# Interface mutations in a minibinder for a Flavobacteriaceae porin

The target was a porin family protein from Flavobacteriaceae. The site was a largely hydrophobic surface of strands and adjoining loops.

Target sequence: MKKFTLGLLFVFLTYLSANAQEFEANTNIINVGIGFAGDYGFYSSANASPVFSASYDRGVWDVPGPGVVGLGGYIGHRTFKYSSTSEYKWSQTVVGVRGTYHYNGFNIDKLDIYAGFLVGYYFYSNKNTDSAFRTYSNSLDHSGFIGGRWFFTEHIAGYVEAGYGISNISLGAAFKF

Starting binder, 63 residues: DPLRDEIKEPTSVGKRITKEILEILAEMIEKYPGHHIAKYLKRIYNAFEFLLKILEKIEKILN

Structure prediction before any mutation:
């Protein structure tokens, strides 16, 4: 009977939801966070801010074995100040593309764990005109990382990423839609 | 405390996963000694070592 069939379907869909991986093909996630250290976090004689970042990951391919490949984008912004009493300042903006591999083999609900690689273009701007501080050139560089998301709800997670390049540790909130 | 309970599980899971990642990275670094890839793997390893210390501190506070 249709009511009985709907009940069984609801139980089945609930079971699938309880065992569904958090990141799969066509999943979209936006990360917003802060990054620390990295190759540009410690310039001699300069104070660096954290990196304020937003990134996007979209699941594009299921891979045989327990994995999903994601593709996406990244933007990050950091400022530098030469000496605490100096007016010499500049900023770094990174725009790039990121690829991720999401591993499902730990069999842990709420967890999205991934390894990733980013290729970014680094833009530098200098608010001071002193020639001693205008030697930074725009450049292409890369970053490698391993990260994890923990979903507190179906749509909201905390994340951490650890790696090299832009930052060594970054963390923040992630939103699945 | 509901916030404390909400943070305990991800902290415990994060600590376990971080230890497994460190083991995997150590094995990879040993397999490719002296190669330039090893320096990138070691930088990731060092970042996870620091993360592990943070997770251990958080877990101690939660208990």
């Amino acid at each position: 009977m249709k009511k009985f069939t709907l009940g069984l379907l609801f139980v089945f869909l609930t079971y699938l939801s309880a065992n569904a991986q958090e990141f799969e093909a066509n999943t979209n996630i936006i990360n917003v966070g802060i990054g620390f250290a990295g190759d540009y976090g410690f310039y001699s004689s300069a104070n660096a801010s954290p990196v304020f970042s937003a990134s996007y990951d979209r699941g594009v391919w299921d891979v045989p074995g327990p994995g999903v490949v994601g593709l996406g984008g990244y933007i990050g912004h950091r400022t530098f100040k030469y000496s605490s009493t100096s007016e010499y300042k500049w900023s770094q903006t990174v725009v790039g593309v990121r690829g991720t591999y999401h591993y499902n083999g730990f069999n842990i609900d709420k967890l999205d764990i991934y390894a990733g690689f980013l290729v970014g273009y680094y833009f530098y701007s200098n608010k001071n005109t002193d020639s001693a501080f205008r030697t930074y050139s725009n450049s292409l560089d890369h970053s490698g990382f391993i990260g994890g998301r923990w979903f507190f709800t179906e749509h909201i997670a905390g994340y951490v990423e650890a790696g090299y390049g832009i930052s060594n540790i970054s963390l923040g909130a992630a939103f699945k839609f | 405390d509901p916030l404390r309970d909400e943070i305990k599980e991800p902290t415990s899971v994060g600590k376990r996963i971080t230890k497994e990642i460190l083991e995997i990275l150590a094995e990879m670094i040993e397999k490719y000694p002296g190669h330039h890839i090893a320096k990138y793997l070691k930088r990731i390893y060092n970042a996870f070592e620091f993360l592990l210390k943070i997770l251990e501190k958080i877990e101690k506070i939660l208990n």

All structures and binding outcomes below were computed, and none was measured experimentally.

Binder helix 1 initially set E9, P10 and V13 around target W150, I17 against F106 and L111, and I21 against I146. Helix 2 set Y40, R43 and I44 around target Y164, while A47, F48, F50 and L51 covered the patch around target A162. Mutations were made on the running best and carried forward only where stated.

## Round 1. A47S and F50M

The variant carrying A47S and F50M outperformed the starting design in silico and became the running best. On helix 2, S47 kept alanine's contacts with target A162 and N168 and added a hydrogen bond to the G163 backbone. M50 touched target I169, as phenylalanine had. A small hydroxyl plausibly suited the accessible backbone of a glycine, although neither mutation was tested alone.

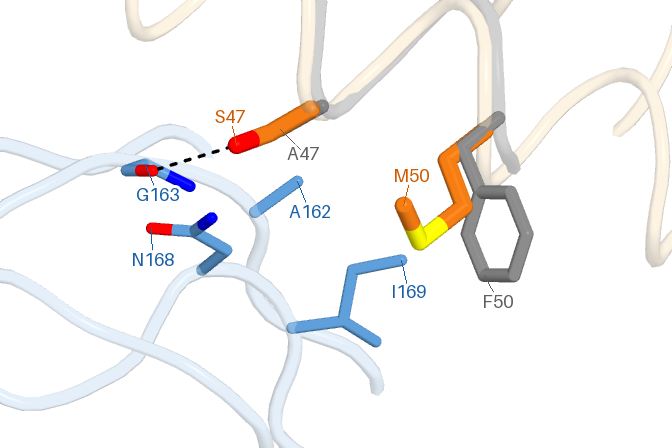
A47S and F50M (old side chains gray, new orange) beside target A162, G163, N168 and I169 (blue). In every panel, a dashed line is a polar contact in that particular model; the text goes by what most predictions agree on, which may be fewer bonds.

## Round 2. I44L and L51Y

With I44L and L51Y on helix 2, predicted affinity was lower. Residue 44 exchanged target Y164 for I146 and G163, while Y51 stayed on target V160. Binder S47 gained a hydrogen bond to N168, and P10 lost target F152. Either altered branching at 44 or a larger, more polar ring beside valine could have been responsible.

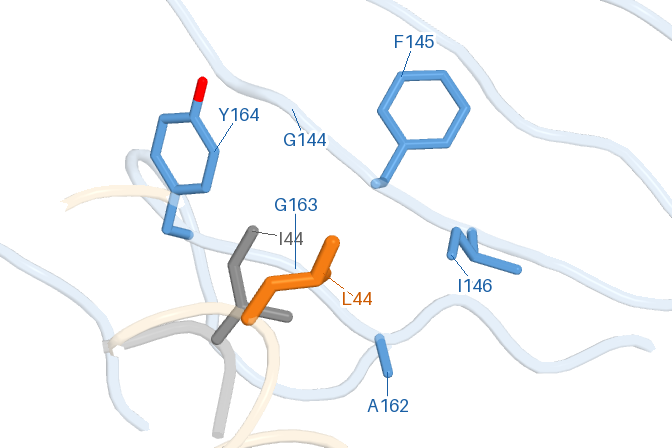
I44L with target I146, G163 and Y164.

## Round 3. P10A and I44F

P10A and I44F were predicted to be tolerated, without clear benefit. On helix 1, A10 retained target W150 but lost F152. F44 extended beyond target Y164 to G144, F145, I146 and G163, and binder E6 gained a salt bridge to K110 and a hydrogen bond to W150. Gains and losses may have cancelled.

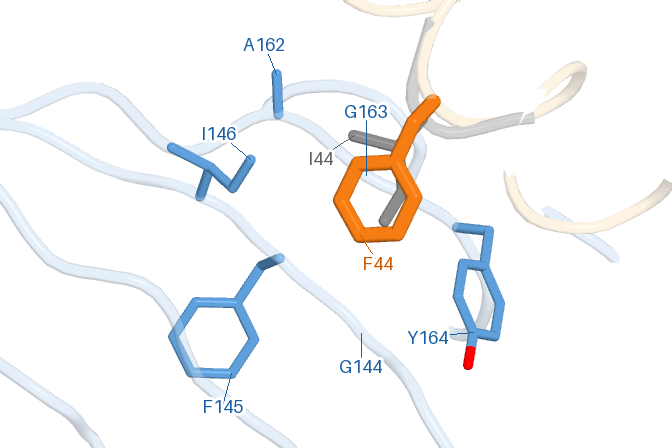
I44F with target G144, F145, I146, G163 and Y164.

## Round 4. P33R and F48M

P33R with F48M was predicted to be advantageous, and both joined the running best. Loop residue 33 made no persistent target contact in either form. M48 kept target I146 and A162. Binder I17, I21 and L25 gained target I108, I113 and I146, respectively, while M50 left I169. Flexible methionine may have let helix 1 settle closer, although a contribution from R33 could not be excluded.

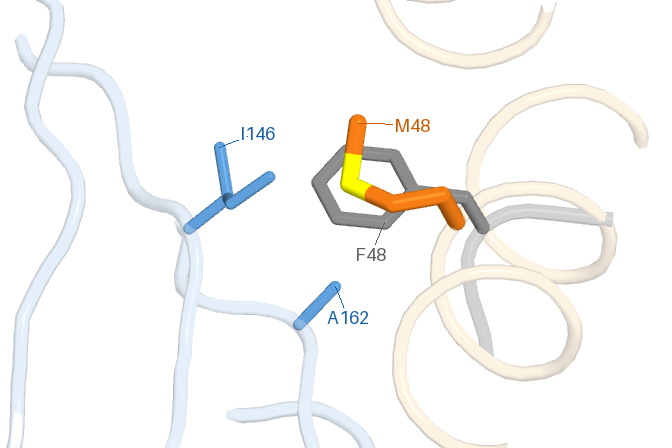
F48M with target I146 and A162.

## Round 5. P10W and R43L

The P10W and R43L variant was expected to be a far weaker binder. W10 still met target W150 and F152. L43 remained against target Y164 but lost the salt bridge to D39. Removing that aspartate's charge partner was a plausible cost, as was the bulk at 10. New salt bridges from binder E6 and E9 to target K110 evidently did not compensate.

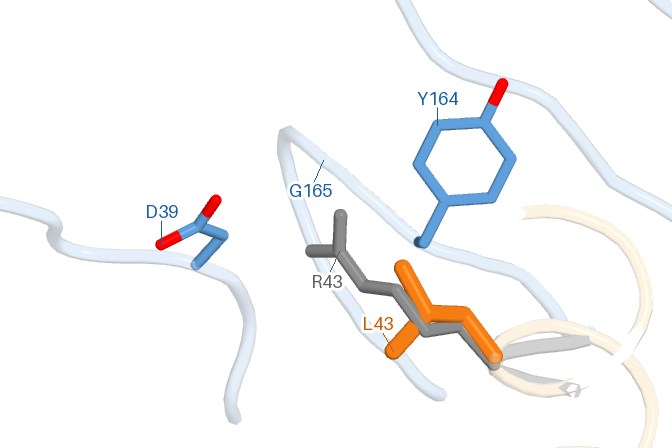
R43L with target D39, Y164 and G165.

## Round 6. P10I and I17F

Combining P10I and I17F on helix 1 lowered predicted affinity sharply. I10 retained proline's partners, and F17 added target L111 to F106, I108 and I113. Binder V13 lost target I108 and I21 lost I113, although E6 and M50 gained contacts. The ring may have displaced its neighbours, but its effect was not separated from that of P10I.

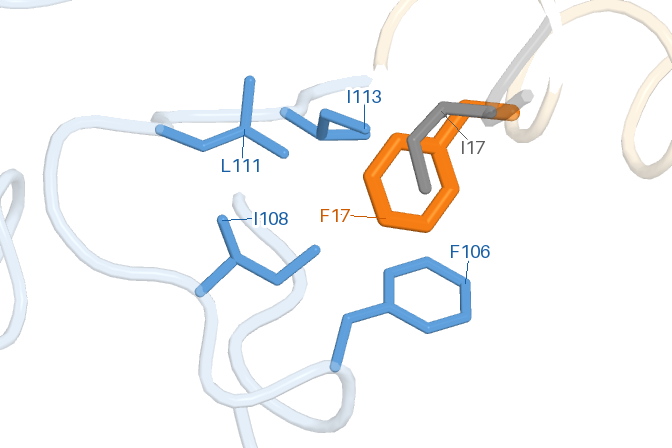
I17F with target F106, I108, L111 and I113.

## Round 7. E9A and I44F

E9A with I44F underperformed in silico. A9 still touched target W150, and F44 added target F145 and G163. Binder M50 regained I169, but the helix 1 contacts acquired in round 4 disappeared. Since I44F had been tolerated in round 3, either E9A was costly or the ring's fit depended on the surrounding mutations.

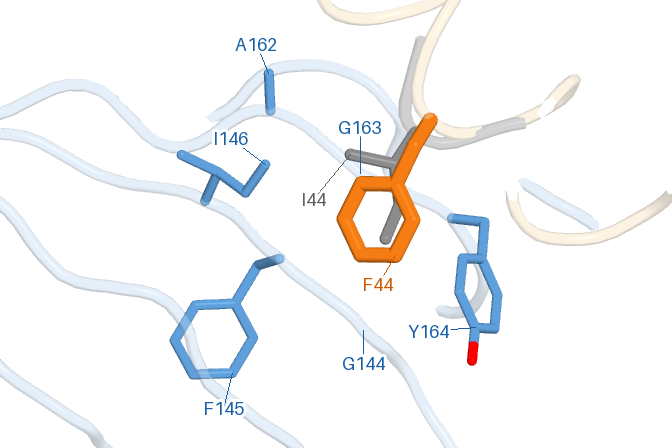
I44F beside target F145, I146, G163 and Y164.

## Round 8. E6P and M48Q

E6P and M48Q together were predicted to be severely damaging. Binder E6 had rested against target F152, and M48 against I146 and A162, but the variant could not be placed reliably. Proline can disrupt a helix and glutamine is polar for so hydrophobic a patch, so either might have contributed.

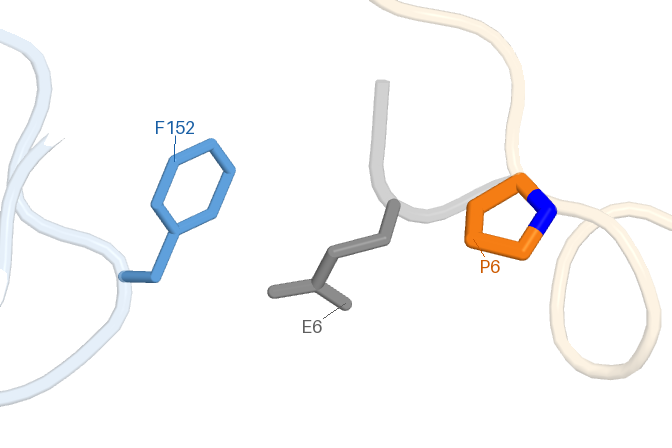
E6P near target F152, with the variant laid onto the earlier pose.

## Round 9. V13F and S47H

Predicted affinity was far lower with V13F and S47H, and no dependable binding arrangement emerged. Binder V13 had fitted against target I108 and W150, and S47 against the G163 backbone. Both replacements were larger, suggesting crowding under one or both helices.

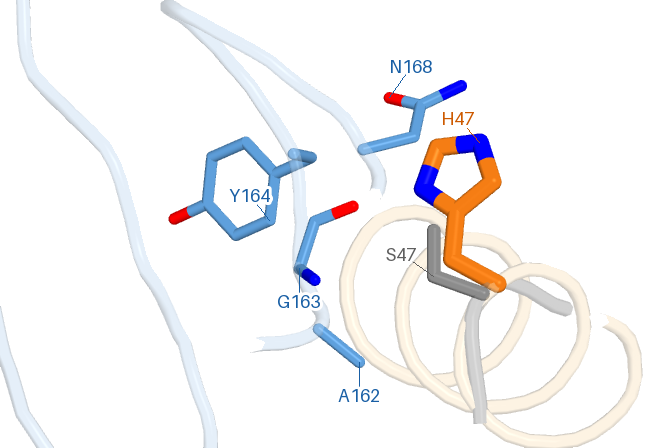
S47H superimposed on the earlier pose, near target A162, G163 and N168.

## Round 10. I17G and I44A

The I17G and I44A variant underperformed by a wide margin in silico, and its position on the target was uncertain. Binder I17 had covered target F106, I108 and I113, while I44 had covered G144, I146 and Y164. Truncation probably removed hydrophobic support from both helices, and glycine may also have loosened helix 1.

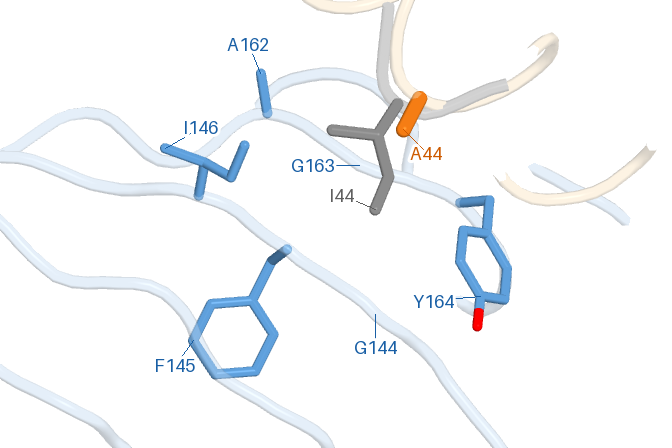
I44A with target G144, I146 and Y164.

## Round 11. E23K and R43K

E23K and R43K left predicted affinity essentially unchanged. Residue 23 on helix 1 had no lasting target contact before or after. K43 preserved the salt bridge to target D39 and the contact with Y164, and binder M50 regained I169. Either long, positively charged side chain thus appeared adequate at 43.

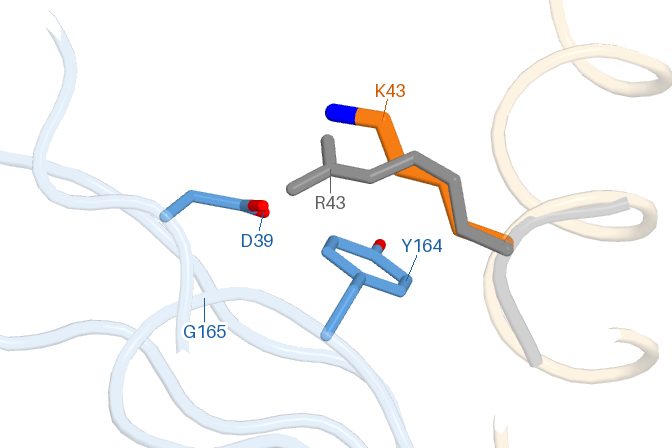
R43K with target D39, Y164 and G165.

## Round 12. P10A and S47A

P10A with S47A was expected to give a much weaker binder. The binder shifted, moving residue 10 from target W150 and F152 to H77, and residue 47 from the G163 patch to G72. Because P10A had been tolerated in round 3, loss of the serine hydrogen bond was the likelier cause, although the starting design had occupied the original site with A47.

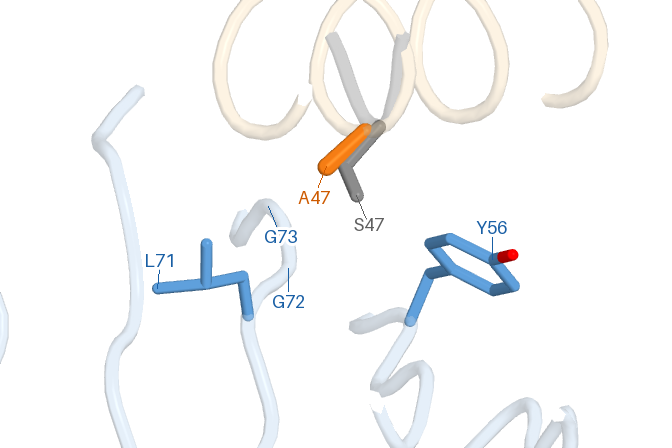
S47A near target Y56, L71, G72 and G73, with the old binder laid onto the new pose.

## Round 13. Y40S and S47L

Y40S and S47L were predicted to be highly damaging, leaving no trustworthy placement. Binder Y40 had lain against target H142 and Y164, a surface serine could hardly cover. Leucine at 47 added bulk and lacked the hydroxyl that had bonded to target G163. Either change could have unseated helix 2.

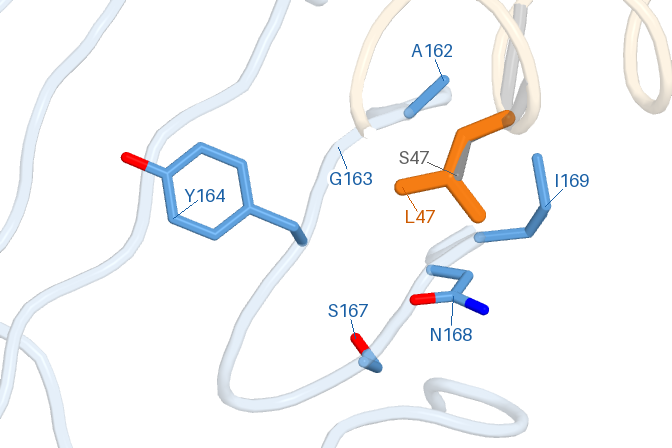
S47L overlaid on the earlier pose, near target A162, G163, N168 and I169.

## Round 14. E9M and S47T

With E9M and S47T, the design was expected to be a weaker binder. M9 stayed against target W150, while T47 retained serine's contacts, including the hydrogen bond to target G163, and added I169. These contacts did not explain the decline.

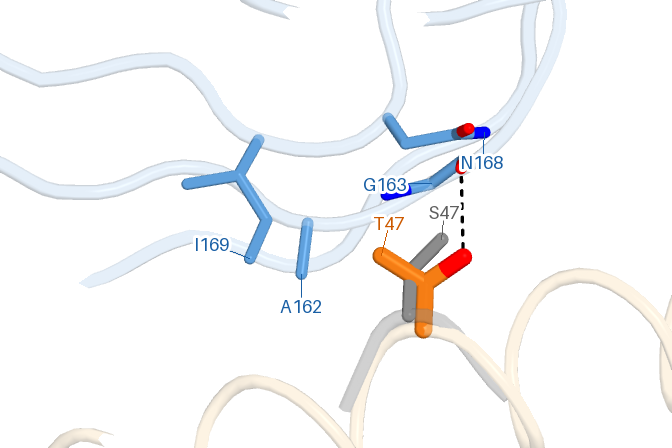
S47T with target A162, G163, N168 and I169.

## Round 15. P10A and E20I

P10A with E20I roughly matched the running best in silico. On helix 1, I20 lay against target F106, which glutamate had only grazed. As in round 3, A10 lost target F152 while binder E6 engaged K110 and W150. The added hydrophobic contact brought no evident net benefit.

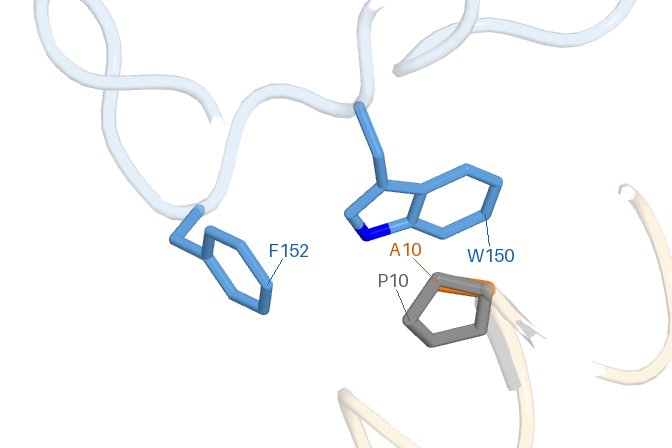
P10A with target W150 and F152.

## Round 16. R43Y and S47H

R43Y and S47H gave much lower predicted affinity. Y43 kept target Y164 but lost the D39 salt bridge. H47 touched target N168 and I169, giving up A162 and the G163 hydrogen bond. Losing these polar anchors on helix 2 was a plausible explanation.

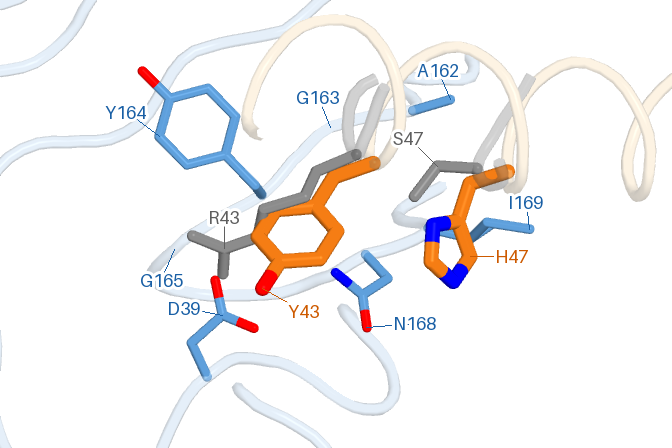
S47H and R43Y with target D39, G163, Y164, N168 and I169.

## The best design and what the target favors

The round 4 design, carrying P33R, A47S, F48M and F50M, was best overall. It far outperformed the starting design in silico, and its interface was predicted with confidence.

Final sequence: DPLRDEIKEPTSVGKRITKEILEILAEMIEKYRGHHIAKYLKRIYNSMEMLLKILEKIEKILN

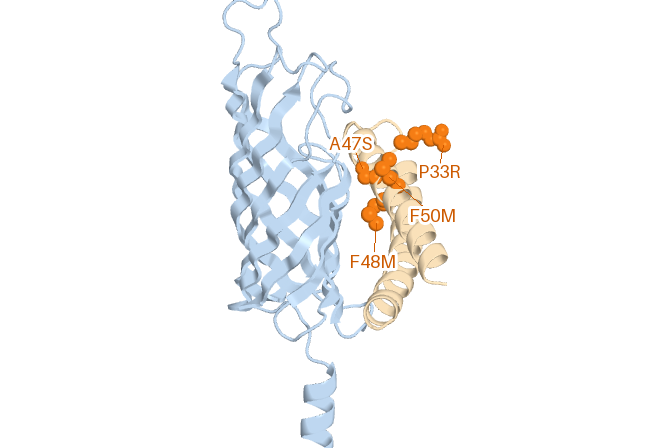
The final complex, with the target pale blue, the binder pale orange and side chains differing from the start as orange spheres.

The predictions favored moderately sized hydrophobic side chains on both helices. On helix 1, P10 and V13 covered the region around target W150, with alanine tolerated at 10 in some pairings, while I17, I21 and L25 spanned target F106, I108, I113 and I146. On helix 2, aromatic Y40 met target H142 and Y164, I44 and M48 shared I146, and L51 covered V160.

They also favored a positive charge at binder position 43 for target D39, and serine at 47 for the G163 backbone. Every variant that replaced S47 fared worse. Other changes to avoid were aromatic bulk at 13 or 17, truncation at 17, 40 or 44, an uncharged residue at 43 and a polar one at 48, although each was inferred from paired mutations.